A phenylalanine lying on a strand, with two loop glutamates close by, is the landmark of this site on acyl-coenzyme A thioesterase 13 from Botryosphaeriales. The binder is an antibody Fv, numbered sequentially along each chain. All structures and binding outcomes here are computed, not measured.

The target: MSEPIKTRGSKYIKYVLENQSYKRFDATAIRQCELLDAQARAPKAADRTLPLATTAWKVFVPEELTNAGGALHGGAVATLFDMLTSFTISCAEDVEGTGWEVNNVSRTLNCSYLKPIMQGEYMRVECEVTALGKRNGLCRGVMRKWNKEREDGAGGDVCYTCEHGKVNTGIAASKL

The starting design: VH: EVKLHQSGAELVNPGASVKISCKAPGYKIIFSKMEWVKQRPGHGLEWIGEIIGLLDIINYNEKFKDKATFTADTSSNTAYMQLSSLTSDDSAVYYCAKLRDDYWGQGTTVTVSS VL: DIELTQSPSSMYASLGERVTITCKASQDIDNYLNWFQQKPGKSPKTLIYHYKYLEDGVPSRFSGSGSGQDYSLIISSLEFEDMGIYYCLQSDQLPRTFGGGTKLELK

Here is the predicted structure of the unmutated complex.
Amino acid sequence: MSEPIKTRGSKYIKYVLENQSYKRFDATAIRQCELLDAQARAPKAADRTLPLATTAWKVFVPEELTNAGGALHGGAVATLFDMLTSFTISCAEDVEGTGWEVNNVSRTLNCSYLKPIMQGEYMRVECEVTALGKRNGLCRGVMRKWNKEREDGAGGDVCYTCEHGKVNTGIAASKL
Amino acid sequence: EVKLHQSGAELVNPGASVKISCKAPGYKIIFSKMEWVKQRPGHGLEWIGEIIGLLDIINYNEKFKDKATFTADTSSNTAYMQLSSLTSDDSAVYYCAKLRDDYWGQGTTVTVSS
Amino acid sequence: DIELTQSPSSMYASLGERVTITCKASQDIDNYLNWFQQKPGKSPKTLIYHYKYLEDGVPSRFSGSGSGQDYSLIISSLEFEDMGIYYCLQSDQLPRTFGGGTKLELK
């Protein structure tokens, strides 16, 4: 893996972090996220089974993101996976000129809710871009309990997972 | 418990510059951020600003934008704050911090002779 | 800039006493308020994140509450080790700003 990259990531996250007046529905979720790592597969990497990009995040769970029982709301889980796996597409090395760097939308977002994460806790969110084709992409995500035994929080119990089907909407038809 | 490690005390003349270093052995600065805080008697704590590594964001408190300059060296995992055109008002203890996670440096005392 | 006004600026309290320190913001800060403790000769220490959540290792006798412009730090039963200066910090808007501090001394 190469050195961590300066993210070319969505201007959206930068905008929210710089614009403290941003109040749209996802503002609270974004403000809880801290990027821990961003890696891209080298264009000529010998092992083509590696993900095209990965990110790791530390995320705080405040009351505002929880259900009535104090657990991270199932909708907040979906929102976070949508945001963070989509951000991870922007970290891939080979997206310039493909349309993926311009615009994309969700086709599917399938979440599994295995164990709760409670308000006041941290979680480690791991995202990957598994494959990017001409029109369709696949991202995966895992939310783990934060492992307090490690500075990077790695190795905690899996609590939520997702598979996120993406569609490239930034293509000119003649380029594919 | 691993904390932030700052460079030592500085005694300097008015009009000079100083550069304070802050090493973070417990996390990679480029994947997070570093904040800087000023403390002097009678003025409490003042937030100077922050540098956010991978997002390439530097936010200065407007009060300090012509006084402080932030940089970071990813290879040594060290953040820096340079203070320029020093006056007696700049005599203070300066902290680096990651306020959200209870990371604080030990403080660097800067004394500007009058 | 958002101004934070802490009250009181200093106080004396007895061991076992309930202590309340307040922080009033000049505008609604939407719970983006932290609390810090600083002991003499030491660096500050984060106590509370996002108005009410205790940092790891902070004793449960500390709690935070509030909303909008008005926030409080509460020590349910004062202990000797709680002496020092307490600061609030808002993170709703840049620049982040601290309150003026509350010095807590043993009676």

That phenylalanine, target F60, starts out against light-chain Y49, H50 and Y53. Each mutant is built on and compared with the template, the best design so far.

What is the predicted effect of light-chain Y51N on binding? Strongly negative. Y51 hydrogen-bonds to target E63, and the mutant cannot be placed reliably on the target. The shorter asparagine may fall short of that glutamate.

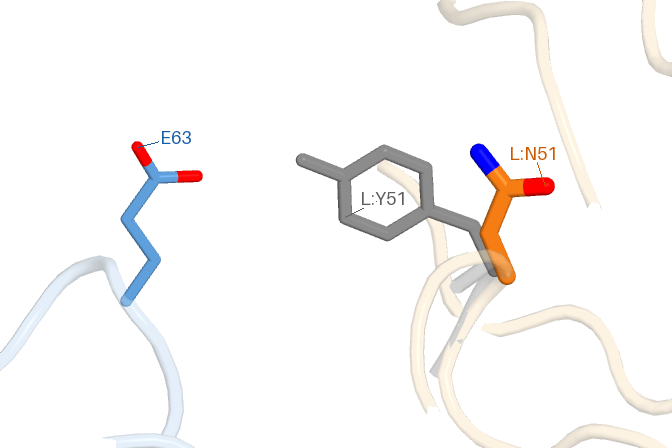
Light-chain Y51N beside target E63, with the old side chain gray, the new one orange and the target blue. Throughout, dashed lines are the polar contacts of just the one model drawn; the text follows the consensus of the predictions, so the two can differ.

Should heavy-chain S32T/L55R with light-chain D56T/L94V go into affinity maturation? No; predicted binding suffers badly. In the template, heavy-chain S32 hydrogen-bonds to target E34 and L55 grazes the surface, while light-chain D56 pairs with target K148 and L94 rests on target Q20. The mutant has no dependable binding mode, and no single replacement can be blamed.

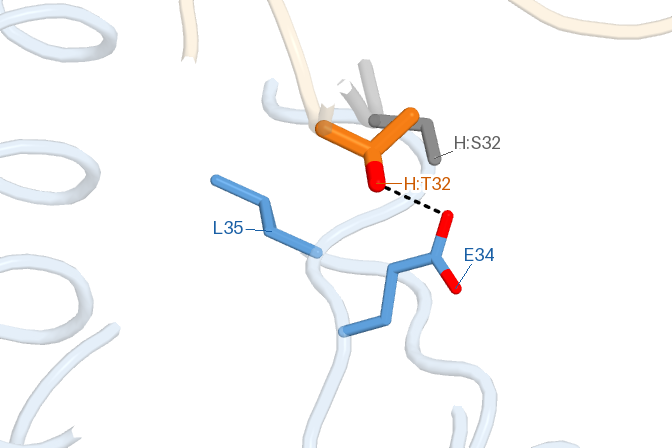
Heavy-chain S32T beside target E34 and L35.

Up, down or flat: binding after heavy-chain Y103R with light-chain Y32I/Y51S/Q93N? Far down in the prediction. The three tyrosines meet target E151, R31 and E63 respectively, whereas light-chain Q93 makes only glancing contact. Losing several rings at once may be why no convincing complex forms.

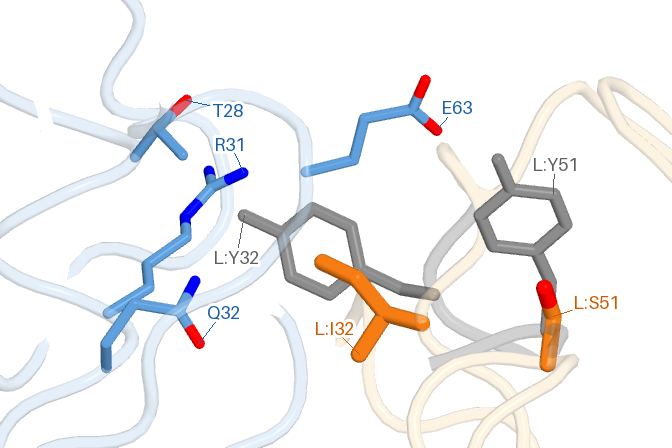
Light-chain Y32I/Y51S with target T28, R31, Q32 and E63.

Is heavy-chain F31Y with light-chain Y32R/K52R/Y53R an upgrade? No, a large predicted downgrade, with no trustworthy placement. Light-chain Y53 normally lies against target F60 and P62 and hydrogen-bonds to target Q119 and the E63 backbone. Arginine probably imitates that ring poorly, and light-chain R32 would face the like charge of target R31. The two conservative replacements cannot be judged separately.

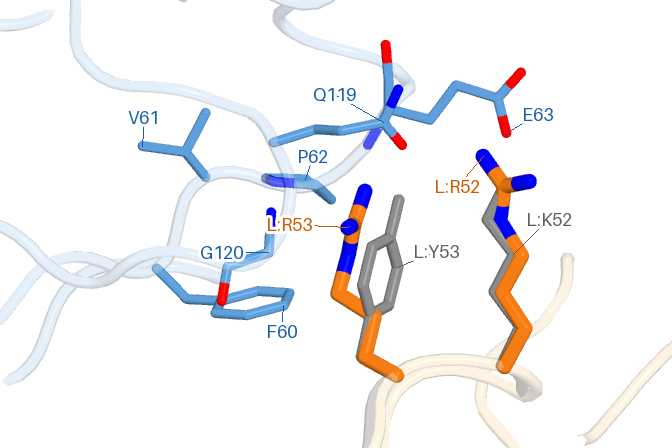
Light-chain K52R/Y53R overlaid on the template's pose, near target F60, P62, E63 and Q119.

With heavy-chain R100L/Y103L and light-chain Y51F/R96K, would the binder hold on more firmly? No, it is predicted to hold far less firmly. The first three replacements remove groups that hydrogen-bond to the target's Q32 backbone, E151 and E63, while light-chain R96 only brushes target Q20. The mutant's position is uncertain, but greasy side chains plausibly leave those polar partners unsatisfied.

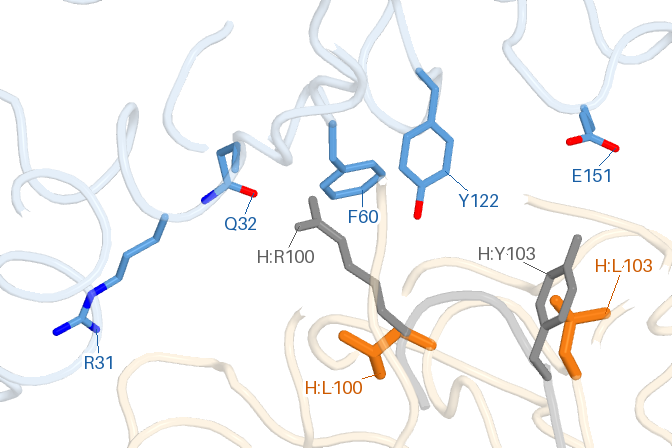
Heavy-chain R100L/Y103L with target R31, Q32, F60, Y122 and E151.

What is the computed effect of heavy-chain L55Q? Positive, and this mutant becomes the template. The leucine only skims target T7, I13, K14 and L17, and the glutamine finds no lasting partner. Nearby, heavy-chain F31 gains packing against target L35 and A38, while heavy-chain L54 loses its hold on L35. The benefit may therefore be indirect.

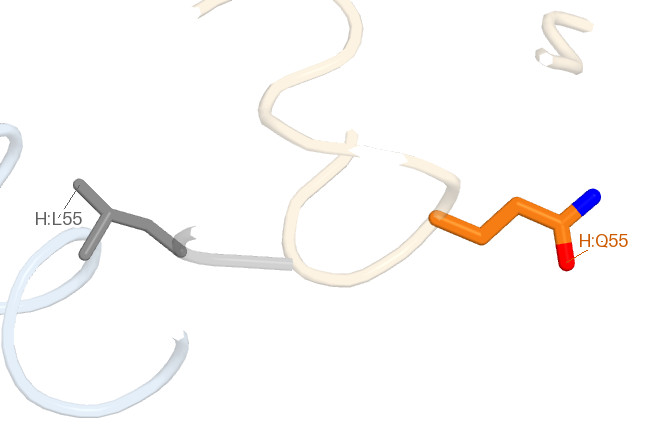
Heavy-chain L55Q, with the earlier binder overlaid on the mutant's pose.

Does light-chain D30Y belong in affinity maturation? Not on this showing; it greatly undermines predicted binding. D30 has no steady partner on the target, so no lost contact explains why the mutant fails to dock convincingly.

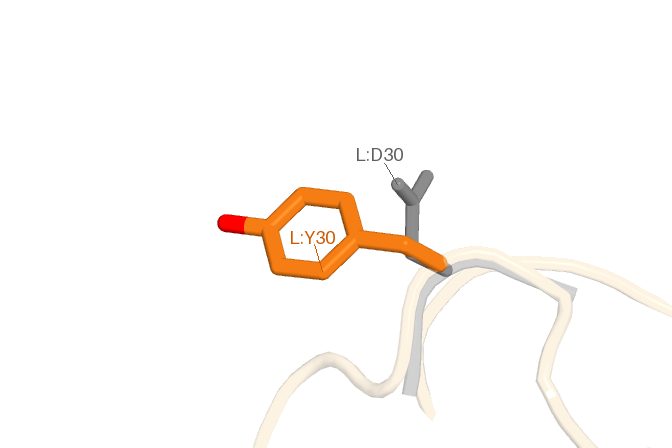
A close view of light-chain D30Y.

Is binding up, down or flat after light-chain D30Y/L94F? Sharply down, as modelled. Light-chain L94 hydrogen-bonds to target Q20 through its backbone, which phenylalanine could do too. The added rings may fit this template poorly, but there is no reliable structure to show it.

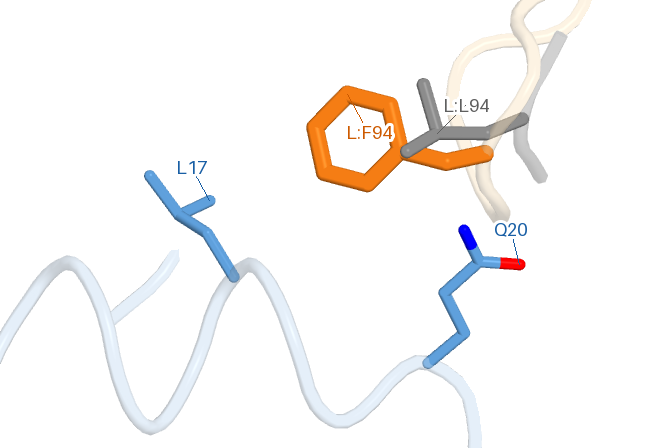
Light-chain L94F beside target L17 and Q20.

Is heavy-chain F31L/Q55L with light-chain D30Y/L94F an upgrade? Yes, a large predicted upgrade, and all four enter the template. The binder shifts on the target. Heavy-chain position 31 gives up its packing on target P4 and L35 through A38. The restored heavy-chain L55 now lies against target L35 and F87 and makes a backbone hydrogen bond to target K14. Light-chain Y30 leans on target K23, and light-chain F94 on target E18 and Q20, whose side-chain carbons offer a surface for rings.

The same light-chain pair does badly without the heavy-chain replacements, and leucine at heavy-chain 55 earlier loses to glutamine. The gain thus seems to belong to the combination, perhaps because a smaller residue at heavy-chain 31 lets the binder settle differently.

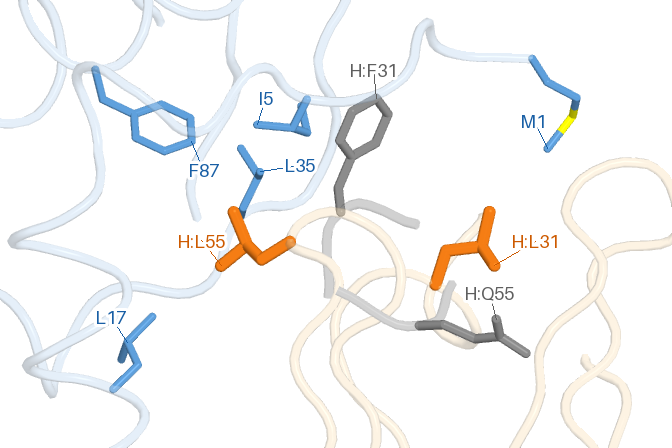
Heavy-chain F31L/Q55L near target I5, L17, L35 and F87, with the earlier binder overlaid on the mutant's pose.

Would heavy-chain R100W with light-chain Y32E/D92W/F94H give a firmer grip? No, a much looser one is predicted. Light-chain D92 forfeits its salt bridges to target K23 and R31, and the tryptophan hardly reaches the surface. The other new side chains make no lasting contact, so the packing of light-chain Y32 and F94 disappears. The binder also moves, and heavy-chain S32 and L55 lose their hydrogen bonds.

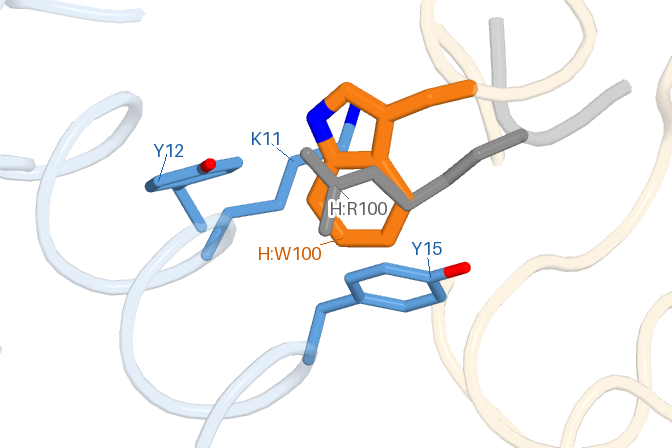
Heavy-chain R100W near target K11, Y12 and Y15, with the template overlaid on the mutant's pose.

What effect does heavy-chain G26H/K28S/L54Y/N59E have on modelled binding? A strongly negative one. Heavy-chain K28 forms a salt bridge with target D37 and heavy-chain L54 sits against target L35 and L36; the other two positions are marginal. No credible complex emerges. The lost charge pair, a bulkier ring or a new acid near target E18 could each contribute.

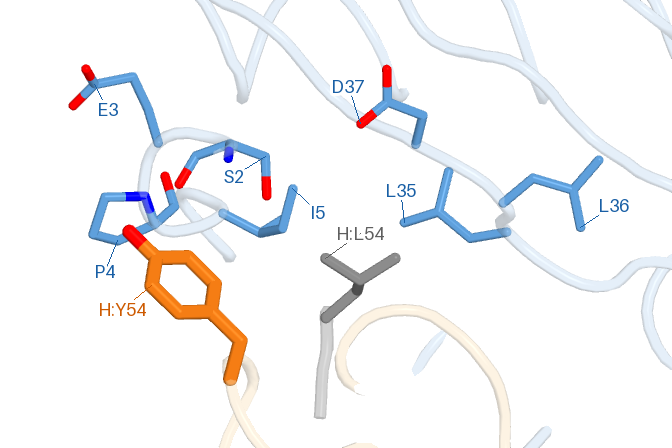
Heavy-chain L54Y overlaid on the template's pose, near target P4, L35, L36 and D37.

Should light-chain N31S go into affinity maturation? It is optional; predicted binding is about the same, and the template keeps N31. The hydrogen bond to target E64 dwindles to a light touch. It may be dispensable because light-chain H50 can also engage that glutamate.

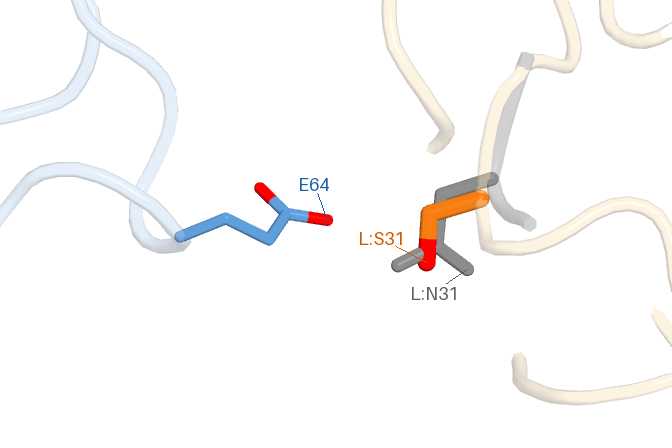
Light-chain N31S beside target E64.

Up, down or flat after heavy-chain S32Y? Predicted binding is roughly flat, so serine stays. Tyrosine loses the hydrogen bond to target E34 but still presses against it and reaches target L36, while light-chain H50 gains packing on target E64. These changes appear to cancel.

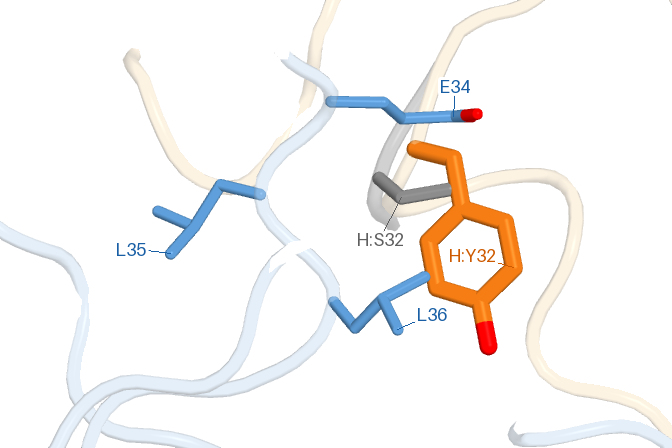
Heavy-chain S32Y with target E34, L35 and L36.

Is heavy-chain L55M an upgrade? No, a steep downgrade in the prediction. Methionine rests on target K14 but loses the backbone hydrogen bond to it, along with the packing on target L35 and F87. Light-chain Q93 also loses its bond to the target Q20 backbone, and new heavy-chain R100 contacts with target R31 and Q32 do not compensate. In this pose, leucine's branched shape seems to matter beyond its hydrophobicity.

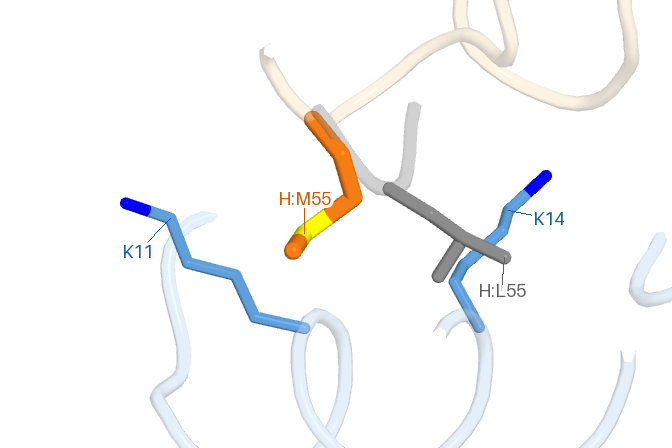
Heavy-chain L55M near target K11 and K14, with the template overlaid on the mutant's pose.

With heavy-chain L31I and light-chain E55Q, would the binder hold on more firmly? Yes, a firmer hold is predicted, and both join the template. Neither position contacts the target steadily, before or after. Instead, heavy-chain N59 and light-chain Y49 gain hydrogen bonds to the target backbone at L17 and G120 respectively. The effect looks indirect and cannot be assigned to either replacement.

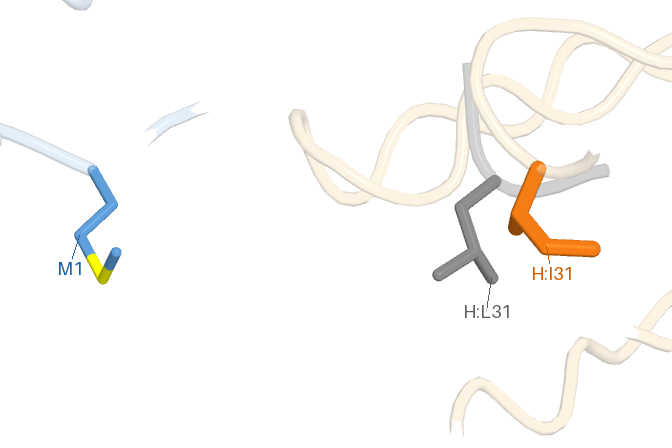
Heavy-chain L31I beside target M1.

What does heavy-chain I29F/L54Q mean for predicted binding? Negative. Heavy-chain I29 sits against target L36, whereas phenylalanine merely brushes target E151. Glutamine likewise loosens the leucine's contact with target L35 and D37. Heavy-chain N59 and light-chain K52 lose hydrogen bonds, although light-chain Q93 gains packing on target Q20. This leucine-bearing strand probably suits compact aliphatic partners.

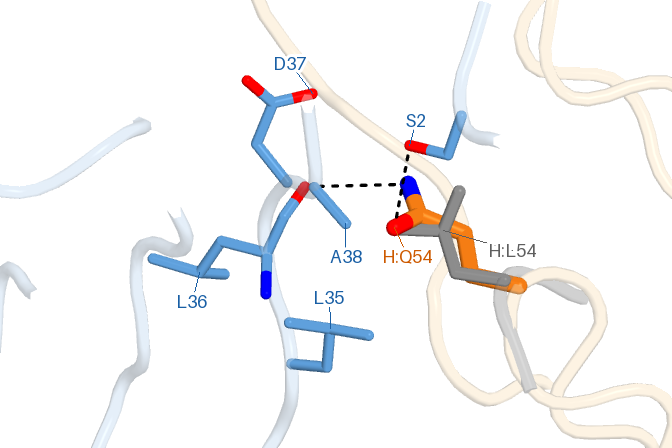
Heavy-chain L54Q with target L35, L36, D37 and A38.

Should light-chain Y32R/Y53R go into affinity maturation? No; it is expected to weaken binding. Light-chain R32 gains a salt bridge with target E64 but abandons target R31 and Q32. Light-chain R53 keeps only target G120, losing the tyrosine's packing on target F60 and its hydrogen bonds. Light-chain Y30, N31 and Y49 also lose contacts, though light-chain H50 gains a bond to target E63. A new charge pair apparently cannot replace rings that both pack and hydrogen-bond.

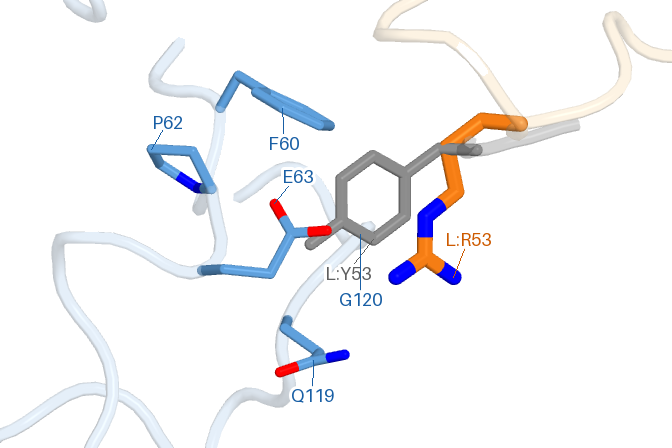
Light-chain Y53R with target F60, P62, E63, Q119 and G120.

Which design comes out best? The one carrying heavy-chain F31I and light-chain D30Y/E55Q/L94F relative to the start. Its predicted binding is far better than the starting design's, and its interface is modelled with confidence.

Its sequence: VH: EVKLHQSGAELVNPGASVKISCKAPGYKIIISKMEWVKQRPGHGLEWIGEIIGLLDIINYNEKFKDKATFTADTSSNTAYMQLSSLTSDDSAVYYCAKLRDDYWGQGTTVTVSS VL: DIELTQSPSSMYASLGERVTITCKASQDIYNYLNWFQQKPGKSPKTLIYHYKYLQDGVPSRFSGSGSGQDYSLIISSLEFEDMGIYYCLQSDQFPRTFGGGTKLELK

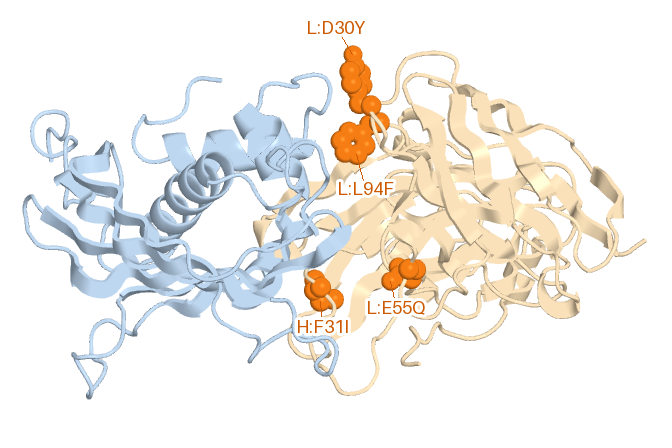
The whole final complex, with the target pale blue, the binder pale orange and side chains that differ from the start as orange spheres.

What does this target want from a binder? The predictions favor aromatic side chains that can also hydrogen-bond: light-chain Y49, H50, Y51 and Y53 around target F60, E63 and E64, and light-chain Y32 at target R31. On the heavy chain they favor branched aliphatic residues, with I29 and L54 along target L35 to D37 and, in the final pose, L55 against target L35 and F87. Light-chain Y30 and F94 are favored only alongside the heavy-chain replacements at 31 and 55.

The best model also matches charges, pairing light-chain D92 with target K23 and R31, light-chain K52 with target E63, light-chain D56 with target K148, and heavy-chain K98 with target E34. Light-chain 31 tolerates serine, and heavy-chain 32 tolerates tyrosine. The predictions argue against asparagine at light-chain 51, methionine at heavy-chain 55, and combinations that strip out interface tyrosines or salt bridges.